The target is mycothiol acetyltransferase from Microbacterium.

Target sequence: MTLRTATPDDLPRIMDLERASFSTDAWSSAMMAAELASPHGRYVVDEEAGRLIGYGGVRVVQGATDADIQTIAIAADARGRGRGRLLFADLLRRAAERGAREVFLDVRADNPAASSLYISEGFVEIGRRARYYQPDDVDAIVMKLDLAGWAAARSEQVAPATNPAGWCG

Starting binder: MLKFKEDEKIKNKEDLLKAAKKLLKMAKNEEEFIEVGQFIDSLYEVYSKNNKVDDKLAREIFREYKSEYGGYYR

The predicted pose of the binder on its target:
Amino acid sequence: MTLRTATPDDLPRIMDLERASFSTDAWSSAMMAAELASPHGRYVVDEEAGRLIGYGGVRVVQGATDADIQTIAIAADARGRGRGRLLFADLLRRAAERGAREVFLDVRADNPAASSLYISEGFVEIGRRARYYQPDDVDAIVMKLDLAGWAAARSEQVAPATNPAGWCG
Amino acid sequence: MLKFKEDEKIKNKEDLLKAAKKLLKMAKNEEEFIEVGQFIDSLYEVYSKNNKVDDKLAREIFREYKSEYGGYYR
Repeated sequence: MTLRTATPDDLPRIMDLERASFSTDAWSSAMMAAELASPHGRYVVDEEAGRLIGYGGVRVVQGATDADIQTIAIAADARGRGRGRLLFADLLRRAAERGAREVFLDVRADNPAASSLYISEGFVEIGRRARYYQPDDVDAIVMKLDLAGWAAARSEQVAPATNPAGWCG
Repeated sequence: MLKFKEDEKIKNKEDLLKAAKKLLKMAKNEEEFIEVGQFIDSLYEVYSKNNKVDDKLAREIFREYKSEYGGYYR
């Protein structure tokens, strides 16, 4: 297991996973490249034996204390091994290093497995964005996490197994 | 998106938010949405060096960006 900062050379393999993970709403290569290049973003890949099996990104504007999880995905054949929770934890630690205190994300309303996972990590629903995910016309549930509370809870727990069926933003 | 005159008048958070919203509505394709996003990132870099960062402002701009990008940005 090797979580590392994404580089521009990772773009083709990230895009292979993006297209496999988000059949109707995948970002384009140009959009992903812009995300990797953003000075406010921290993008990470999970590489195993030379194979890219996951990626994700978090955004914290310099000086701000709110972070946004931009995306997170694990290859279908690598799921169920705790990789998603480890990647997620790495993104939250990177957000904390940038000074974040609260983390926000959007999750599809038709993905209760993903929202249940986020609730188990301490996220709470704070709003909805009507018809946000296109072309499927699905609402986004907006969720928020307190990082200090998350960090405290993690120090008391064994790393849980993960089943991130909906880790596609 | 060739010129962003609004950046010459960015004195406070309301100016930045208005400029961001205006620019996002002007974008007509993915390339322009990406350019606007990168420009907004640059404005925020300059703004944050000379002004206290406002989390509400940063969140509103980013959420507006995601909202306007529909099929380009999930």

All structures and changes in binding described here are computed predictions, and none has been confirmed by measurement.

## E45Q and A58S

Binder Glu45, in helix 2, rests on target Pro39, and Ala58, in helix 3, on target Val61. What do E45Q and A58S do?

The variant ranks worse, so the starting binder remains the working design. Gln45 still meets the proline, but Ser58 only grazes the valine. A polar hydroxyl may suit that greasy contact poorly, though the lost charge could also matter.

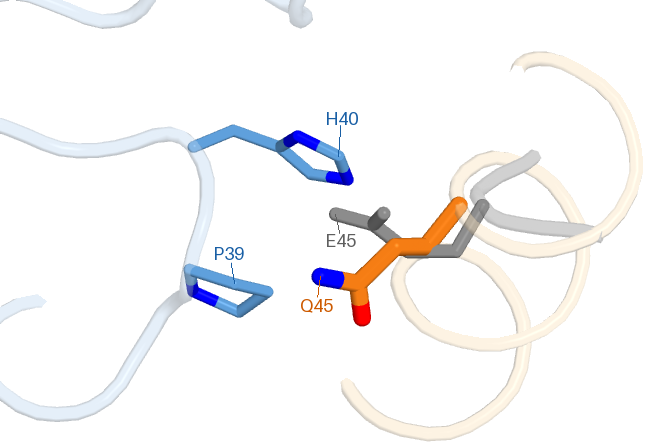
E45Q beside target Pro39 and His40, with the old side chain gray, the new one orange and target residues blue. Here and below, any dashes link polar atoms that lie close in one sampled model; the description keeps to bonds found in a majority of the models.

## I34V and Y72R

In helix 2, binder Ile34 packs against target Ala30 and Met31, while Tyr72, in the tail, brushes target Trp27 and Met31. How does I34V with Y72R fare?

It ranks far worse, with no reliable placement on the target. Shortening Ile34 may loosen its hydrophobic packing, but the added charge could contribute too.

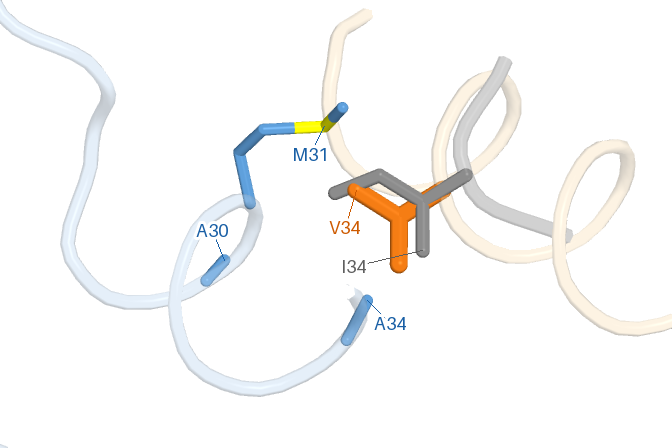
I34V with target Ala30, Met31 and Ala34.

## E30Y and Y73R

Binder Glu30, in helix 2, hydrogen-bonds to target Ser28. Tail residue Tyr73 lies against target Trp27, Met31 and Glu35, hydrogen-bonding to Glu35 and Gln70. What follows from E30Y and Y73R?

The modelled interaction gets much weaker, and the pose becomes uncertain. Arginine probably cannot reproduce tyrosine's combination of ring and hydroxyl, although Tyr30 may share the blame.

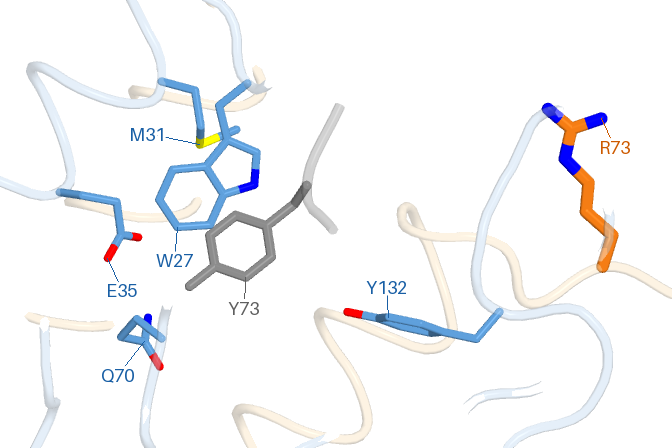
Y73R, laid onto the earlier pose, among target Trp27, Met31, Glu35 and Gln70.

## K66R and R74D

Binder Lys66, in helix 3, forms a salt bridge with target Asp106 and touches Tyr132. The terminal Arg74 pairs with target Glu18, packs on Phe22, Asp25, Trp27 and Tyr133, and hydrogen-bonds to Thr71 and nearby backbone. What happens with K66R and R74D?

This variant ranks far worse and has no dependable pose. Charge reversal near target Glu18 and Asp25 is the likelier cause, though it is not tested alone.

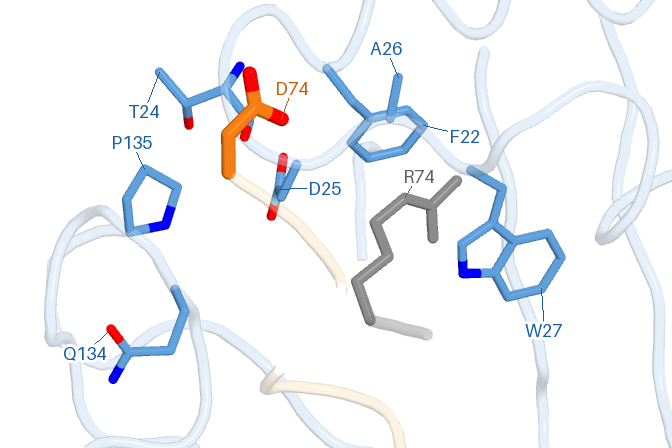
R74D, laid onto the earlier pose, near target Phe22, Asp25 and Trp27.

## E30R and F62I

Binder Phe62, in helix 3, sits against target Arg59, Asp68 and Gln70. What if F62I accompanies E30R, which replaces the partner of target Ser28?

Predicted binding gets much weaker, leaving the binder's position unresolved. Branched isoleucine may fit poorly where a flat ring sat, or arginine may fail to replace the hydrogen bond.

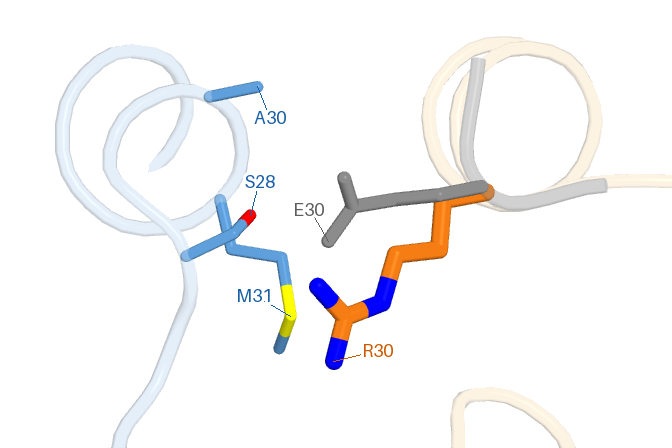
E30R with target Ser28, Ala30 and Met31.

## R63K and K66A

Binder Arg63, in helix 3, forms salt bridges with target Asp68 and Asp106 but also lies against the like-charged Arg129. How does R63K fare with K66A, which changes Asp106's other partner?

The pair ranks far worse, and no trustworthy complex emerges. Removing one positive charge and reshaping another plausibly leaves these target aspartates poorly matched.

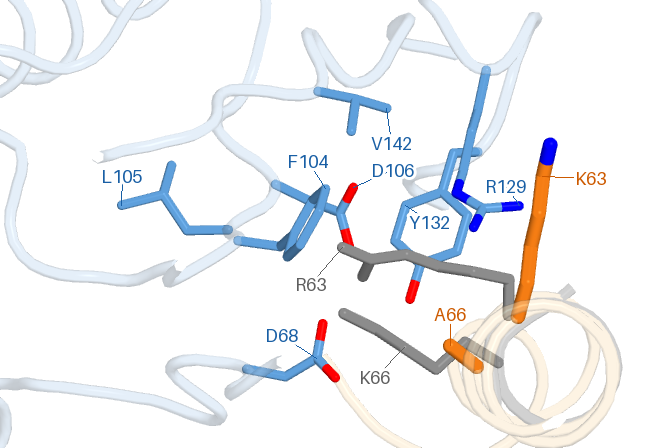
R63K and K66A, laid onto the earlier pose, near target Asp68, Asp106, Arg129 and Tyr132.

## E45Y and F62L

What comes of E45Y, against target Pro39, together with F62L, against target Arg59, Asp68 and Gln70?

The modelled interaction gets far weaker, without a settled pose. Leucine, like isoleucine, offers this polar patch neither a ring nor a hydrogen bond, but the bulky Tyr45 could also be responsible.

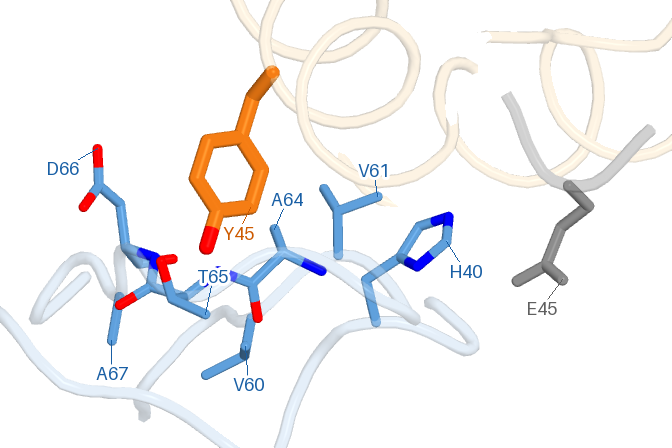
E45Y, laid onto the earlier pose, with target His40, Val61 and Asp66.

## R74H

Binder Arg74 reaches past target Phe22 and Trp27 to Glu18. What does R74H do alone?

It ranks worse, and its placement is uncertain. Histidine is shorter and mostly uncharged, so this isolated substitution suggests that arginine's reach and charge matter.

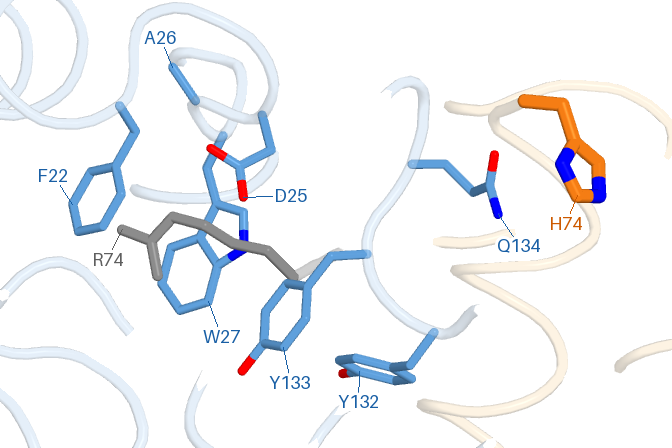
R74H, laid onto the earlier pose, near target Phe22, Asp25, Trp27 and Tyr133.

## I34F and R59Y

Binder Arg59, in helix 3, pairs with target Asp66 and packs on Phe104. What is the effect of R59Y alongside I34F, at the contact with target Ala30 and Met31?

The ranking is far worse, with no convincing pose. Tyrosine cannot make the salt bridge, and phenylalanine may crowd the target helix, so either could explain it.

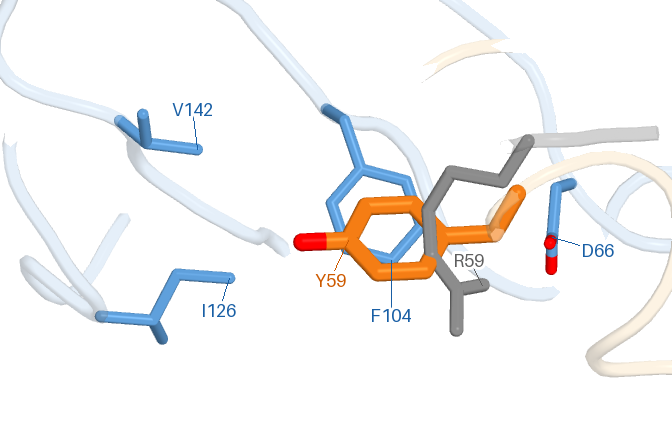
R59Y with target Asp66, Phe104 and Val142.

## E30K and E45R

Binder Glu30 and Glu45 meet target Ser28 and Pro39, respectively. How does reversing both charges with E30K and E45R turn out?

Modelled binding gets much weaker, and the binder cannot be placed reliably. Neither glutamate had a salt bridge, so the contacts explain little beyond a possible lost hydrogen bond.

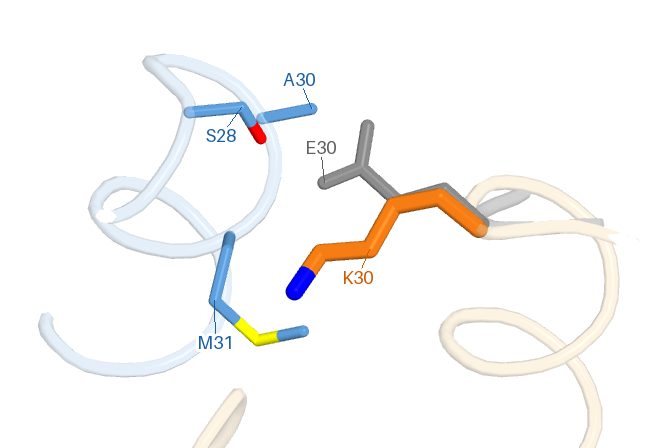
E30K, laid onto the earlier pose, beside target Ser28, Ala30 and Met31.

## F62H

Binder Phe62 presents a nonpolar ring to target Arg59, Asp68 and Gln70. What does F62H change?

The variant ranks better and becomes the working design. His62 packs on target Asp68 and hydrogen-bonds to Gln70. Elsewhere, binder Val53 gains contact with target Val61, while Arg74 loses its bond to the target's Asp25 backbone. Histidine probably suits these polar neighbors because it adds hydrogen bonding while staying flat, which isoleucine and leucine cannot do.

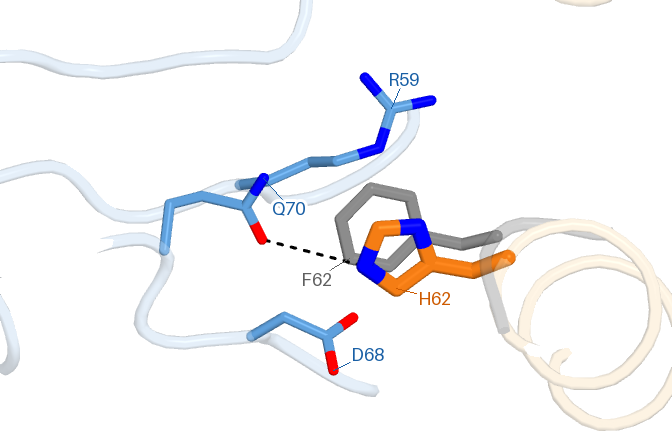
F62H with target Arg59, Asp68 and Gln70.

## Y72R and R74H

Binder Tyr72 lightly touches target Trp27 and Met31, and Arg74 pairs with target Glu18. With His62 in place, how do Y72R and R74H fare?

They rank worse than the working design. Arg72 only skims target Asp25. His74 still meets target Phe22 and Trp27, but holds Glu18 by a hydrogen bond in place of the salt bridge, a likely source of the loss.

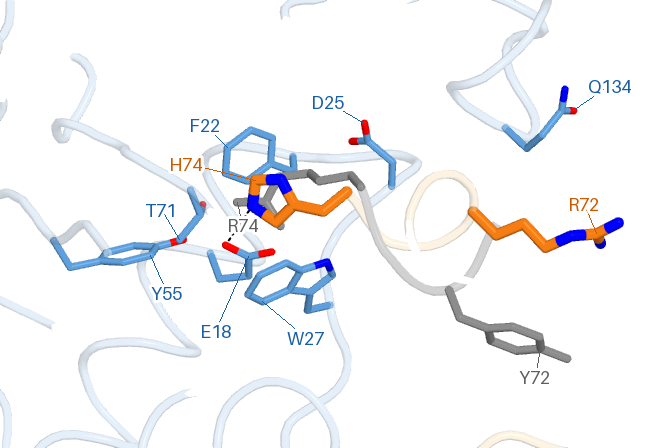
R74H and Y72R near target Glu18, Phe22, Asp25 and Trp27.

## K22E and R74H

Binder Lys22, in helix 1, has no lasting target contact. What happens when K22E joins R74H, at the partner of target Glu18?

The modelled interaction gets weaker. Glu22 makes no steady contact either. His74 hydrogen-bonds to target Glu18, Thr71 and the Asp25 backbone, while binder Tyr73 loses target Met31 and Gln70. Hydrogen bonds apparently do not make up for arginine's charge and length.

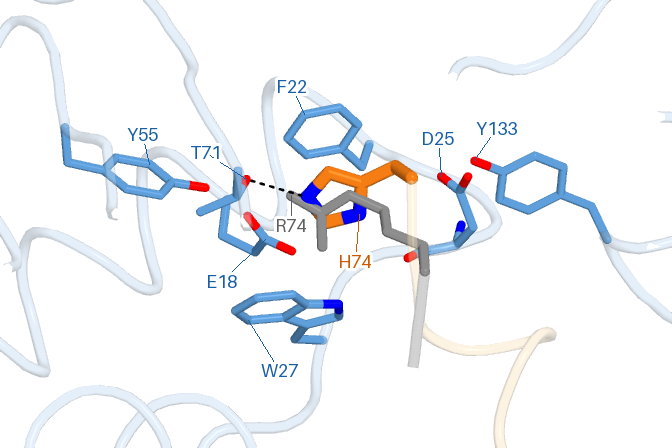
R74H with target Glu18, Phe22, Asp25, Trp27 and Thr71.

## F33I and S67E

Binder Phe33, in helix 2, packs on target Met31, and Ser67, in helix 3, grazes target Tyr132. What do F33I and S67E bring?

The modelled interaction gets stronger, and both substitutions enter the working design. Ile33 hardly reaches the methionine, but Glu67 forms a salt bridge with target Arg129, and binder Arg74 regains its bond to the target's Asp25 backbone. The new charge pair is the likeliest benefit, though neither substitution is tested separately.

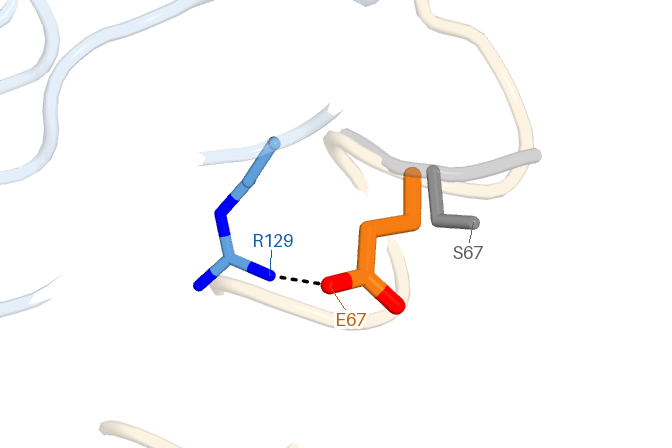
S67E with target Arg129.

## Y72H and Y73M

Binder Tyr72 and Tyr73 both border target Trp27 and Met31, and Tyr73 also bonds to target Glu35 and Gln70. How does Y72H with Y73M compare?

It ranks worse. His72 and Met73 make backbone hydrogen bonds to target Trp27 and Tyr132, respectively. Met73 keeps the packing on target Met31 but loses Trp27, Glu35 and Gln70, suggesting that hydrophobic bulk alone cannot replace this tyrosine.

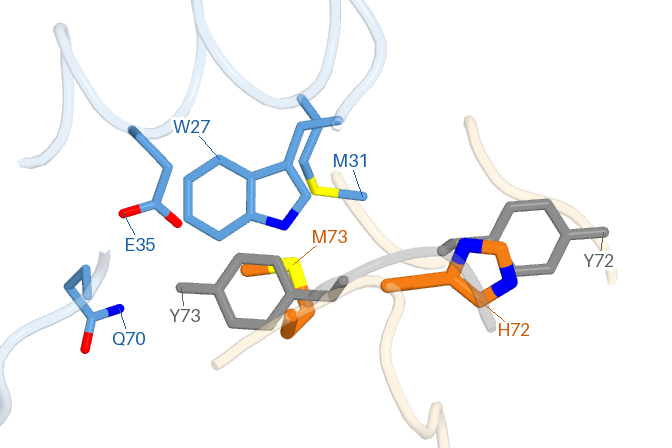
Y73M and Y72H among target Trp27, Met31, Glu35 and Gln70.

## S42E and Y44E

In helix 2, binder Ser42 has no steady partner, while Tyr44 leans on target Val61. What results from S42E and Y44E?

The variant ranks far worse, and the binder shifts. Glu42 finds no partner, while Glu44 still touches the valine and gains a salt bridge with target Arg59. However, binder Glu30, Ile34 and Val53 lose target Ser28, Met31 and Val61, respectively. The new charge pair may come at the expense of the overall fit.

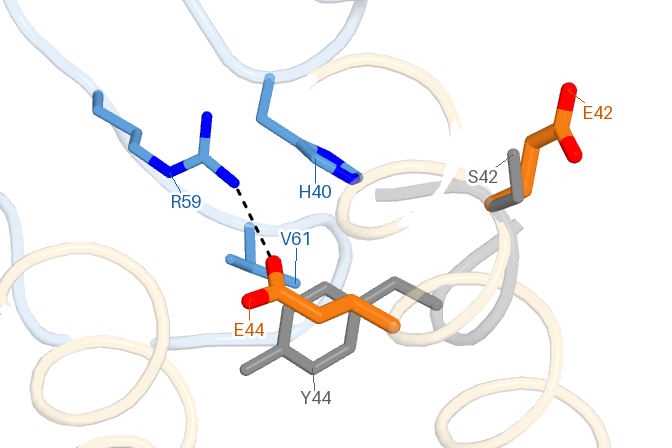
Y44E and S42E near target His40, Arg59 and Val61.

## D41S and Y73I

Binder Asp41, in helix 2, hydrogen-bonds to target Ser38, packs on His40 and pairs with Arg59. What does D41S do alongside Y73I, which faces target Trp27, Met31, Glu35 and Gln70?

Predicted binding gets much weaker. Ser41 makes only a hydrogen bond to target His40, and Ile73 retains only target Met31. Both sites give up polar interactions, so both probably contribute.

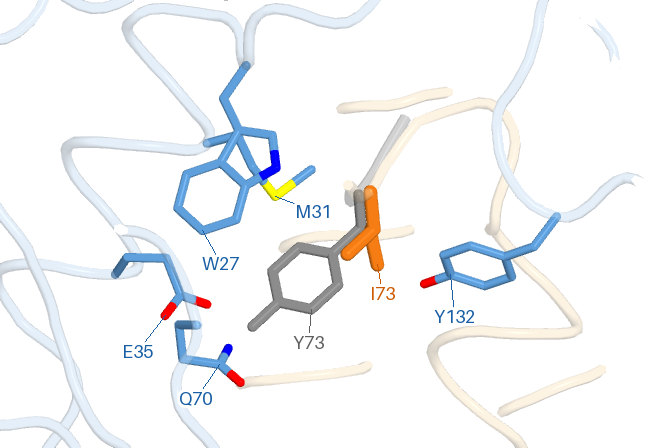
Y73I with target Trp27, Met31, Glu35 and Gln70.

## K5E and D55S

Binder Lys5, in a loop, has no steady target contact. Asp55, in helix 3, packs on target Ala64, Thr65 and Asp66 and hydrogen-bonds to Thr65, with its charge close to that of Asp66. How do K5E and D55S fare?

They rank better, and both are kept. Glu5 remains without a partner. Ser55 hydrogen-bonds to the side chain and backbone of target Thr65 and still touches Asp66. Relief of charge repulsion is the probable reason, although a contribution from K5E cannot be excluded.

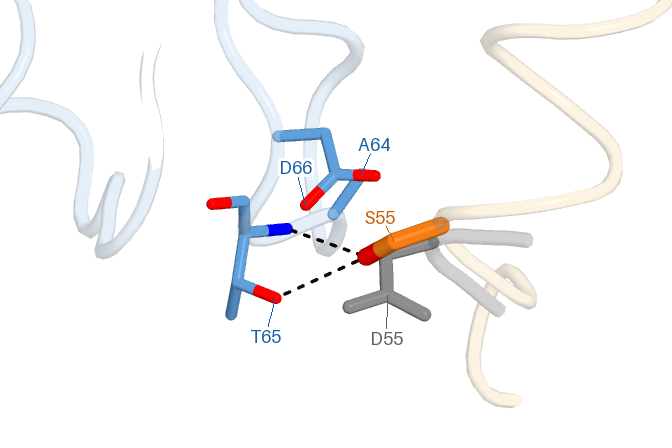
D55S with target Ala64, Thr65 and Asp66.

## What the predictions favor

The best design carries K5E, F33I, D55S, F62H and S67E. It ranks far better than the start, and its interface is predicted with confidence.

Final binder: MLKFEEDEKIKNKEDLLKAAKKLLKMAKNEEEIIEVGQFIDSLYEVYSKNNKVDSKLAREIHREYKEEYGGYYR

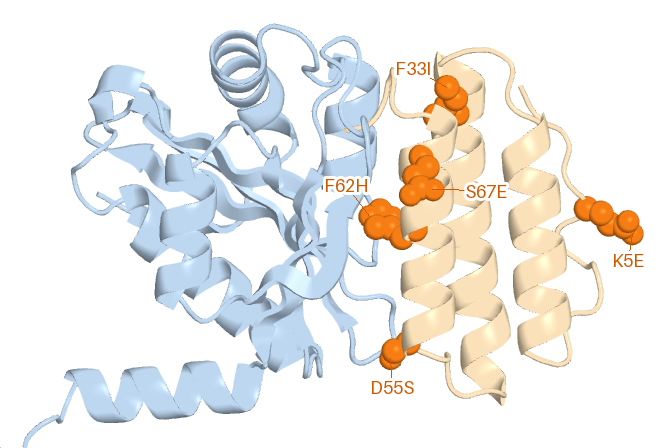
The final complex, with the target pale blue, the binder pale orange and the side chains that differ from the start as orange spheres.

In the binder's tail, the predictions favor Arg74, long and positive, for target Glu18, and Tyr73, whose ring meets target Trp27 and Met31 while its hydroxyl reaches Glu35 and Gln70.

Along helix 3, they favor a small neutral hydroxyl at 55 for target Thr65 and a polar ring at 62 for target Asp68 and Gln70. Positive side chains at 59 and 66 match target Asp66 and Asp106, and an acid at 67 matches target Arg129. Binder Arg63 is less clear, since it ends up near target Arg129 without its original salt bridges.

In helix 2, the favored pattern keeps Glu30 for target Ser28, Asp41 for target Ser38 and Arg59, and Glu45 against target Pro39. Binder Ile34 covers target Ala30 and Met31, while Tyr44, Val53 and Ala58 supply nonpolar packing around target Val61.

The predictions argue against shortening Arg74 or reversing its charge, using aliphatic side chains at 62 or 73, placing an acid beside target Asp66, and gaining a salt bridge at the cost of the surrounding fit. Only F62H and R74H are tested alone, so the other preferences are inferred from contacts and paired substitutions.